The target is a bacterial D-amino acid aminotransferase, an enzyme that transfers amino groups between D-amino acids and keto acids. The site is an acidic patch made of part of a helix, a strand residue and neighbouring loops.

Target sequence: MPELAYVNGKILPISEAVVSIEDRGYQFADAIYEVIASDNGRLFCLDHHLERLERSMVALHYPPVSLAEIESAVRSLFDQAALPRAAVYIQISRGVAPRNHAYDNSTLRPQIVMTVRPIQEAPASKREKGISVISVIDNRWGRCDIKTVQLLPNAMAKQKALDCGADDAVFVTEDGIVREGTSSNLFIVSDGTLYTHPLTPEILPGITRRVVLDICRKLRYPVIEQFFTLEEAHAADEVFLTGTIAEVMPVVTIDDEPVGDGSVGDISRSLYEELKRRMRA

The binder is a 66-residue miniprotein that meets this site with two helices.

Starting sequence: DPEIREEVAKFLRFAARILRRGEEGGRPPEEVAAMLARKFAYFVRLFARFLRELPARRAGRGRRRR

A model of the two together, with the target as the first chain:
């Protein structure tokens, strides 16, 4: 199966897709992105992802881009790839111009690129046994609520976790507040109540996080959106990550210390099962 | 004091869950004890903070009721 790209109106093999070296996304990280997963031949929460993409463009004051055109391109790319379980990546840069920190929106044309690739499934044993994470100091910028490609701190934190023999990292402030994972939001479960970081500039308003909150409401699991500390995460019964690719991923170890009894908890399992049911419905 | 008792009760319920799951999983008792000891250390620090913050929480609740 060829992996396909979309570049400014054209669908072509990824190996032939190029962007300008003067693209502001490359030079300044002046680009935003979305990742949409499919399951059972359908794109999950495409409307929510496009809504967030629009908010990202507004937040960065991008020149206008047709959301209808983007949706049409996503569907065309996904249909041509004919993959039952795929990730569609969308990236929009502010545009191409000679290098200058200042930008002139009147002369810029946003560059729209997409890729479609099969999702490489996590082994079933990984979800059954859970993952390990390390904590790292949050050194990201102050608008992590905007899904930009300013992801070098995230990449370095993820790589550090892998180098340490862990699966991922979570960002923690110097005061001990747990923010989110490198590509996911984070929840803890303590005495039957779930906690997750409130929507502030320091975390991404994740689409999977949004869906999980709705599932919790319908299952009558109490949830409080408030700050919590690394010590509270260590004392929790369960910890899990939410993300488009991670889905609901149980965390059983933080910094070499077991969460709860070190096994996957019942709430995490229940939320994953319901998420998958919705994705496949 | 009911709020203090509830914080302690939360830890006791947590400890009971750890013990039960350890028994169901056939874990050696010394491994379960070591796990509980590590979790108790977190509880002590969190409980100390809870006690320090309790007067401010009660004053805030009084203002909200007005």
């Amino acid at each position: 199966m060829p992996e396909l790209a979309y570049v400014n109106g054209k669908i072509l093999p990824i190996s032939e897709a190029v962007v300008s070296i003067e693209d502001r996304g490359y030079q300044f990280a002046d680009a935003i992105y979305e990742v949409i997963a499919s399951d059972n031949g359908r794109l999950f929460c495409l409307d929510h992802h496009l809504e967030r993409l629009e908010r990202s463009m507004v937040a960065l004051h991008y020149p206008p881009v047709s959301l209808a055109e983007i949706e049409s391109a996503v569907r065309s790319l996904f249909d041509q790839a004919a993959l039952p379980r795929a990730a569609v990546y969308i990236q929009i840069s502010r545009g191409v111009a000679p290098r200058n920190h200042a930008y002139d929106n009147s002369t810029l044309r946003p560059q729209i690129v997409m890729t479609v690739r099969p999702i490489q499934e996590a082994p079933a044993s990984k979800r059954e046994k859970g993952i390990s994470v390390i904590s790292v100091i949050d050194n990201r910028w102050g608008r992590c609520d905007i899904k930009t490609v300013q992801l070098l701190p995230n990449a370095m934190a993820k790589q550090k976790a892998l180098d340490c023999g862990a699966d991922d990292a979570v960002f923690v402030t110097e005061d001990g507040i747990v923010r989110e994972g490198t590509s996911s939001n984070l929840f803890i479960v303590s005495d039957g109540t779930l906690y997750t970081h409130p929507l502030t500039p320091e975390i991404l308003p994740g689409i999977t996080r949004r869906v999980v909150l709705d599932i919790c409401r319908k299952l009558r699991y109490p949830v409080i959106e408030q700050f919590f500390t690394l010590e509270e995460a260590h004392a929790a019964d369960e910890v899990f990550l939410t993300g488009t690719i991670a889905e609901v991923m149980p965390v059983v170890t933080i910094d070499d210390e077991p969460v709860g009894d070190g096994s996957v908890g019942d709430i995490s399992r229940s939320l994953y099962e319901e998420l998958k049911r919705r994705m496949r419905a | 004091d009911p709020e203090i008792r509830e914080e302690v009760a939360k830890f006791l319920r947590f400890a009971a869950r750890i013990l039960r799951r350890g028994e169901e999983g056939g874990r050696p008792p010394e491994e379960v004890a070591a796990m509980l000891a590590r979790k108790f250390a977190y509880f002590v620090r969190l409980f100390a903070r809870f006690l320090r913050e309790l007067p401010a929480r009660r004053a805030g609740r009084g203002r909200r009721r007005r």

All structures and binding effects described here are computed predictions, not measurements. Each step makes one substitution in the parent, the best design so far, and the parent changes only when a substitution is said to be kept.

## Step 1: R13Y

On the binder's first helix, R13 forms a salt bridge with target D191. What happens if tyrosine takes its place?

Prediction: Binding weakens sharply, and the variant cannot be placed reliably on the target. Tyrosine can donate a hydrogen bond but has no positive charge, which is probably what the aspartate needs.

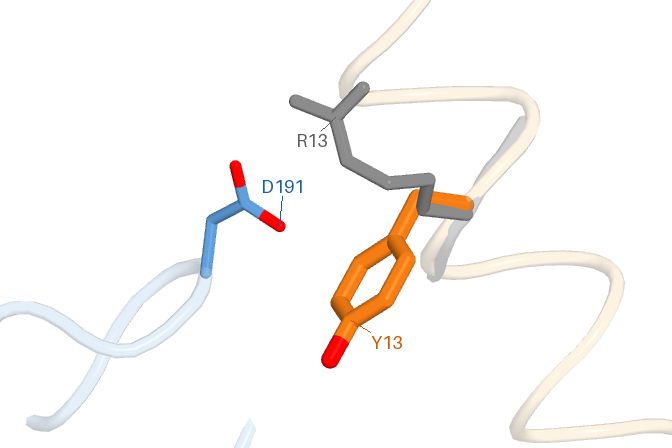
R13Y laid onto the parent's pose near target D191, with the old side chain gray, the new one orange and target residues blue. Here and below, any dashes link polar atoms that lie close in one sampled model; the text follows the consensus of the predictions, so the two can differ.

## Step 2: R21H

Further along that helix, R21 rests against target D261, forms a salt bridge with it and hydrogen-bonds to target S263. How does histidine compare?

Prediction: The substitution is predicted to weaken binding, and its contacts are uncertain. Shorter and mostly neutral, histidine is unlikely to serve both partners as arginine does.

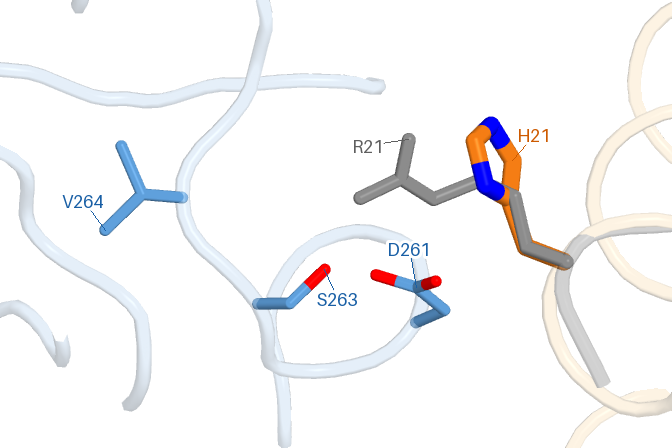
R21H laid onto the parent's pose, with target D261, S263 and V264.

## Step 3: R45H

On the binder's second helix, R45 lies along target E231 and pairs with its charge. What does histidine do here?

Prediction: Expected binding falls steeply, with no dependable bound arrangement. Losing arginine's charge and reach is a plausible cause.

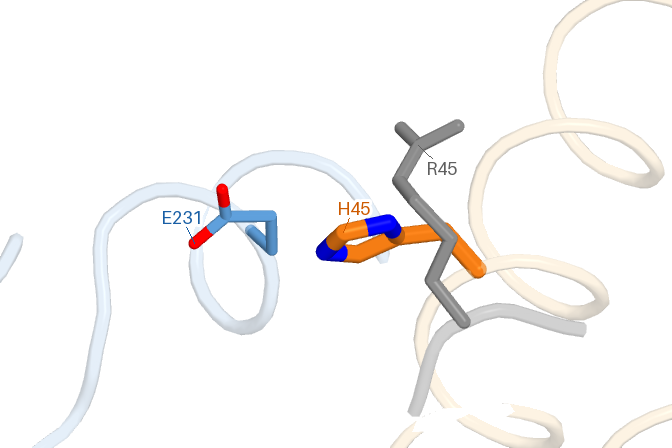
R45H beside target E231.

## Step 4: R45Y

Suppose binder R45, the salt-bridge partner of target E231, becomes tyrosine instead. What follows from a larger ring bearing a hydroxyl?

Prediction: This too is predicted to weaken binding greatly, leaving the binder's placement unresolved. Both rings offer contact surface, so the two results suggest that the glutamate needs a flexible, positive partner.

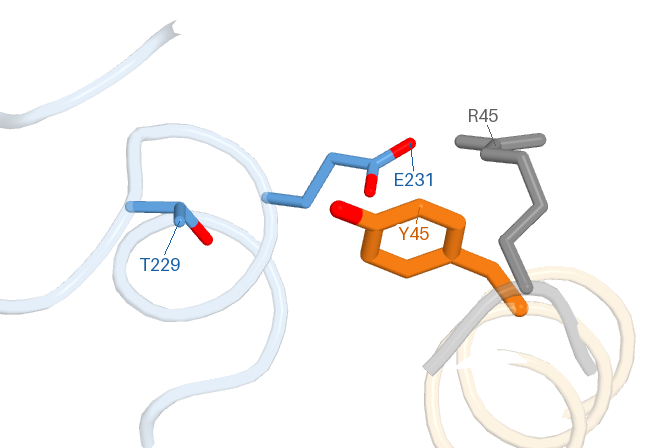
R45Y laid onto the parent's pose, with target T229 and E231.

## Step 5: M35H

M35, on the binder's second helix, sits against D261 in a target loop. What is the effect of histidine at this position?

Prediction: Modelled binding is much weaker, and no new contacts can be trusted. A rigid, polar ring may fit poorly where methionine lies against the loop.

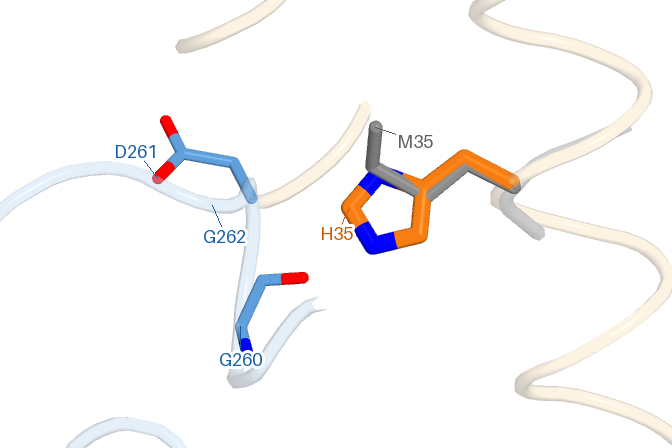
M35H laid onto the parent's pose, with target G260, D261 and G262.

## Step 6: L46I

Binder L46, also on the second helix, leans on the target's helical residues E231 and E232. Does a switch to its isomer, isoleucine, matter?

Prediction: It is predicted to weaken binding severely, and the complex becomes uncertain. Isoleucine branches closer to the backbone, which may spoil the fit against the glutamates' carbon chains or make the helix less favorable.

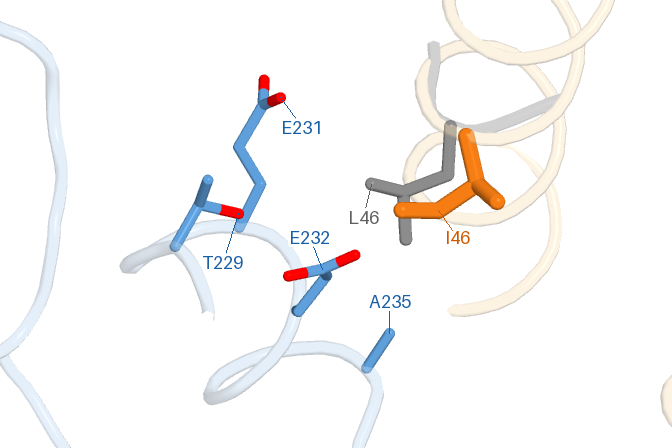
L46I laid onto the parent's pose, with target T229, E231, E232 and A235.

## Step 7: K39L

From the second helix, binder K39 hydrogen-bonds to the backbone of target H234 and P258. How does leucine fare there?

Prediction: A large loss of binding is expected, without a reliable docking position. Leucine's side chain cannot donate hydrogen bonds, so the target's carbonyl oxygens presumably lose their partner.

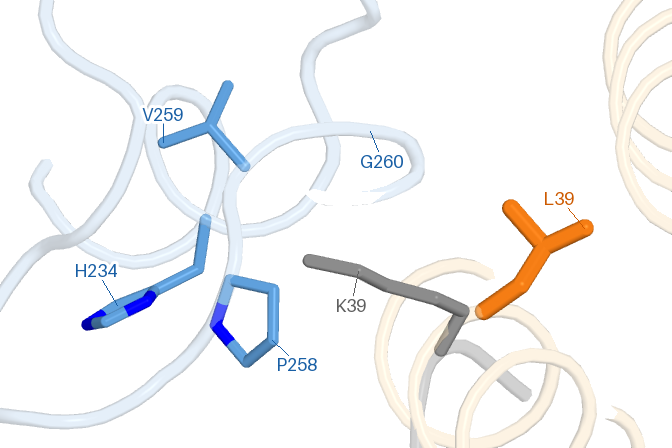
K39L laid onto the parent's pose, with target H234, P258, V259 and G260.

## Step 8: F14Y

The ring of F14, on the binder's first helix, touches target D237 and G260. What comes of adding a hydroxyl to make tyrosine?

Prediction: The change is predicted to weaken binding. Y14 contacts target A235, A236 and D237 and hydrogen-bonds to the A236 backbone, but it leaves G260, and binder R49 loses its salt bridge with target E232. The new bond may not repay the altered fit and the cost of stripping water from the hydroxyl.

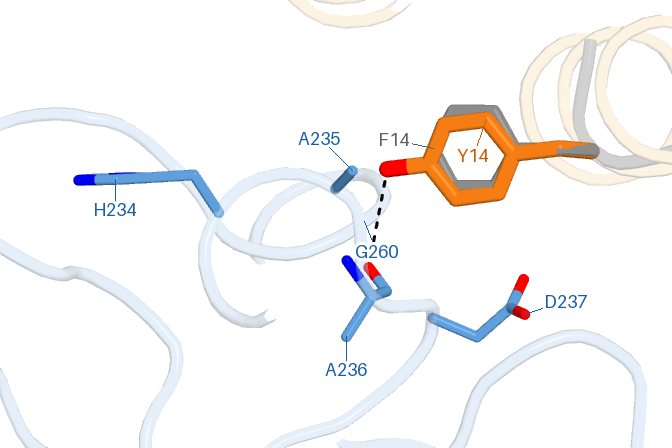
F14Y among target H234, A235, A236, D237 and G260.

## Step 9: R21E

Return to binder R21, which engages target D261 and S263. What if it becomes glutamate?

Prediction: Computed binding drops far below the parent's, and the bound geometry is unclear. Histidine mostly removes the positive charge, whereas glutamate reverses it, so repulsion from D261 could explain the heavier penalty.

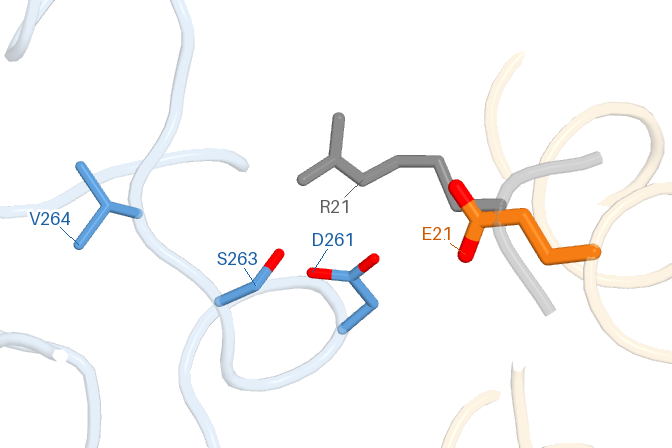
R21E laid onto the parent's pose, with target D261, S263 and V264.

## Step 10: R13T

Binder R13 pairs with target D191. How does a small, polar threonine perform in its place?

Prediction: Threonine is predicted to weaken binding markedly, and no trustworthy complex emerges. Since a large and a small neutral residue both fare badly here, the missing salt bridge is the likeliest shared cause.

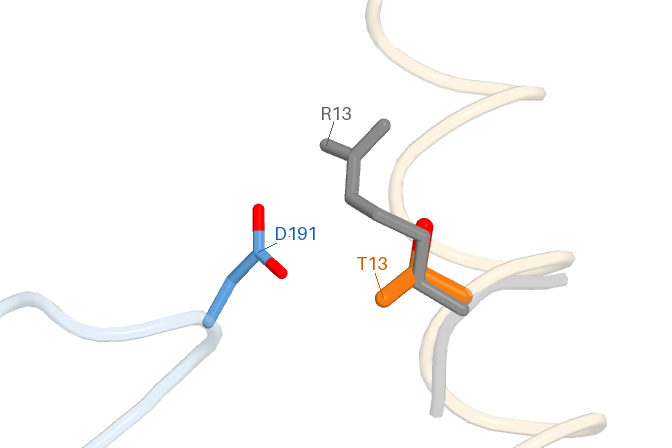
R13T laid onto the parent's pose, with target D191.

## Step 11: K10N

One helical turn earlier, binder K10 also touches target D191. What does asparagine change?

Prediction: Binding is expected to be far weaker, with the interface in doubt. Asparagine is shorter, uncharged and less suited to helices than lysine, and any of these differences could contribute.

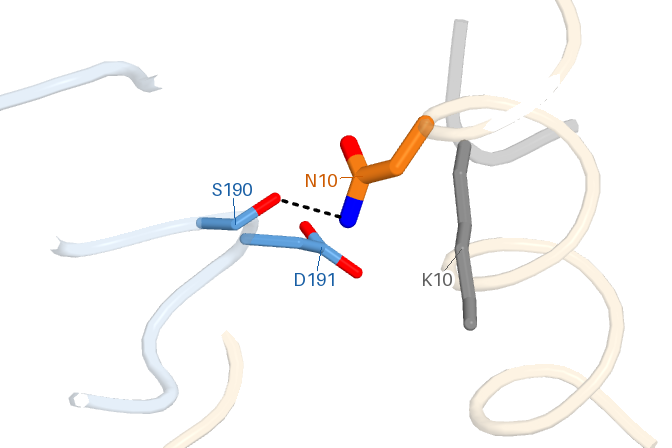
K10N near target S190 and D191.

## Step 12: Y42I

On the second helix, binder Y42 lies against target E231 and H234 and hydrogen-bonds to the histidine. What happens with isoleucine?

Prediction: The substitution is predicted to strengthen binding and is kept in the new parent. I42 gives up the hydrogen bond and the E231 contact, settling against target H234 and A235. A compact, nonpolar side chain probably suits the histidine ring and alanine methyl group better.

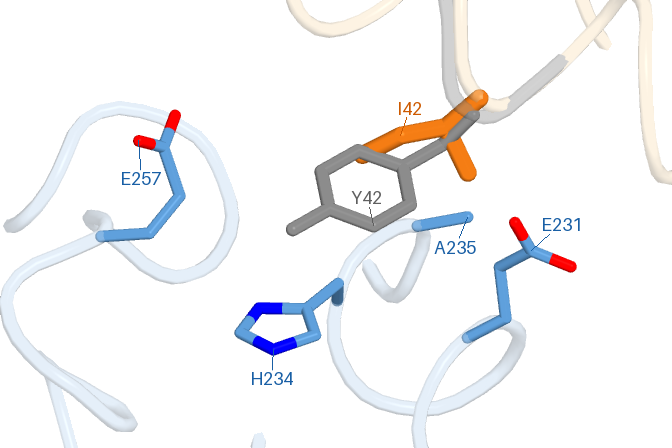
Y42I with target E231, H234, A235 and E257.

## Step 13: L46G

With I42 in place, binder L46 still touches target E231 and E232. What is the result of putting glycine there?

Prediction: Modelled binding weakens greatly, and the binder has no well-defined position. Glycine removes the side chain and tends to loosen helices. Together with L46I, this suggests that leucine's shape, its helix preference or both matter.

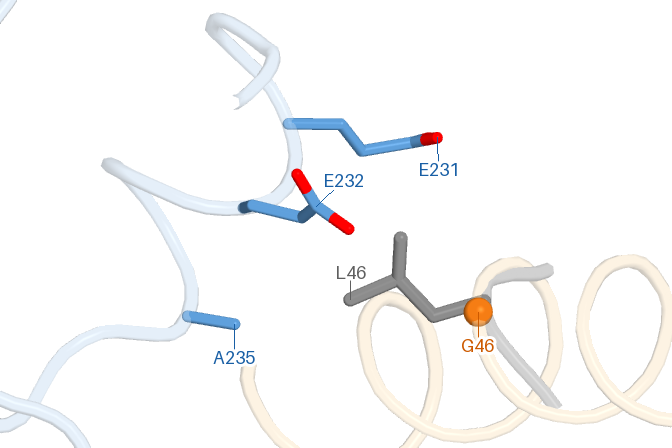
L46G laid onto the parent's pose, with target E231, E232 and A235.

## Step 14: K39L

In this parent, binder K39 touches target G260 as well as bonding to the backbone of H234 and P258. How does leucine behave in this setting?

Prediction: Once again it is predicted to weaken binding sharply, with no contacts that can be assigned reliably. The same outcome in two parents points to a need for lysine's charged, hydrogen-bonding tip.

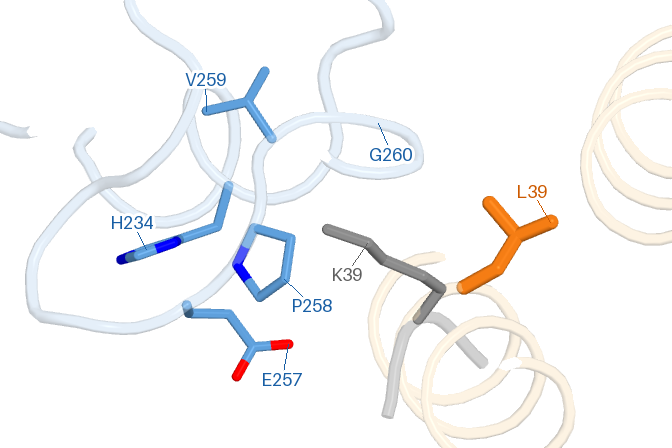
K39L laid onto the parent's pose, with target H234, E257, P258, V259 and G260.

## Step 15: M35L

Binder M35 rests against target D261. What does leucine bring to this spot?

Prediction: Leucine is predicted to strengthen binding, and it is kept. L35 touches the same aspartate, so the contacts alone do not explain the gain. It may help that leucine stays nonpolar, unlike histidine, while having less flexibility to lose than methionine.

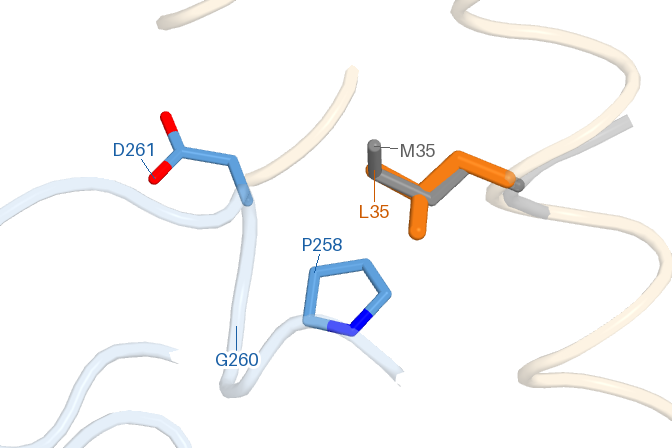
M35L with target P258, G260 and D261.

## What the target wants

The best design carries Y42I and M35L. It is predicted to bind far better than the start, and its interface is modelled with confidence.

Final sequence: DPEIREEVAKFLRFAARILRRGEEGGRPPEEVAALLARKFAIFVRLFARFLRELPARRAGRGRRRR

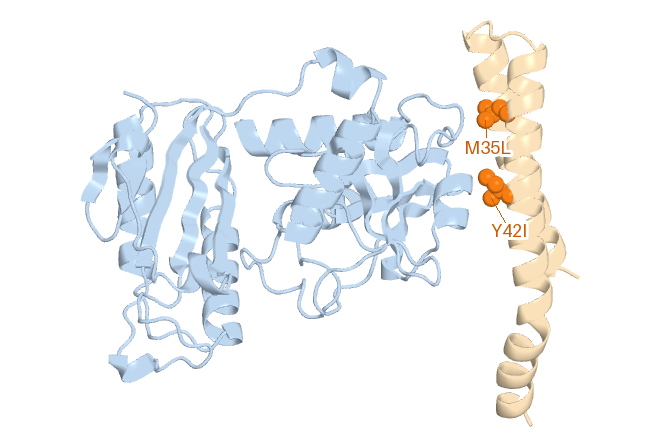
The whole final complex, with the target pale blue, the binder pale orange and the side chains that differ from the start as orange spheres.

The predictions favor long, positive side chains facing this acidic site. Binder R13 pairs with target D191, R21 with target D261 and R45 with target E231, while binder K39 bonds to the target's backbone. Lysine is also preferred to asparagine at binder position 10, although its contact is absent from the final model. Binder R17 and R38 add salt bridges, and I18 and R27 meet the loop around target D261, but these four are untested.

Among the charges, the predictions favor nonpolar binder residues of particular shapes: phenylalanine at 14, leucine at 35 and 46, and isoleucine at 42. They argue against removing or reversing the tested positive charges, placing a polar ring at 14 or 35, and trading L46 for isoleucine or glycine. At positions 14 and 42, nonpolar fit appears to be worth more than an extra hydrogen bond.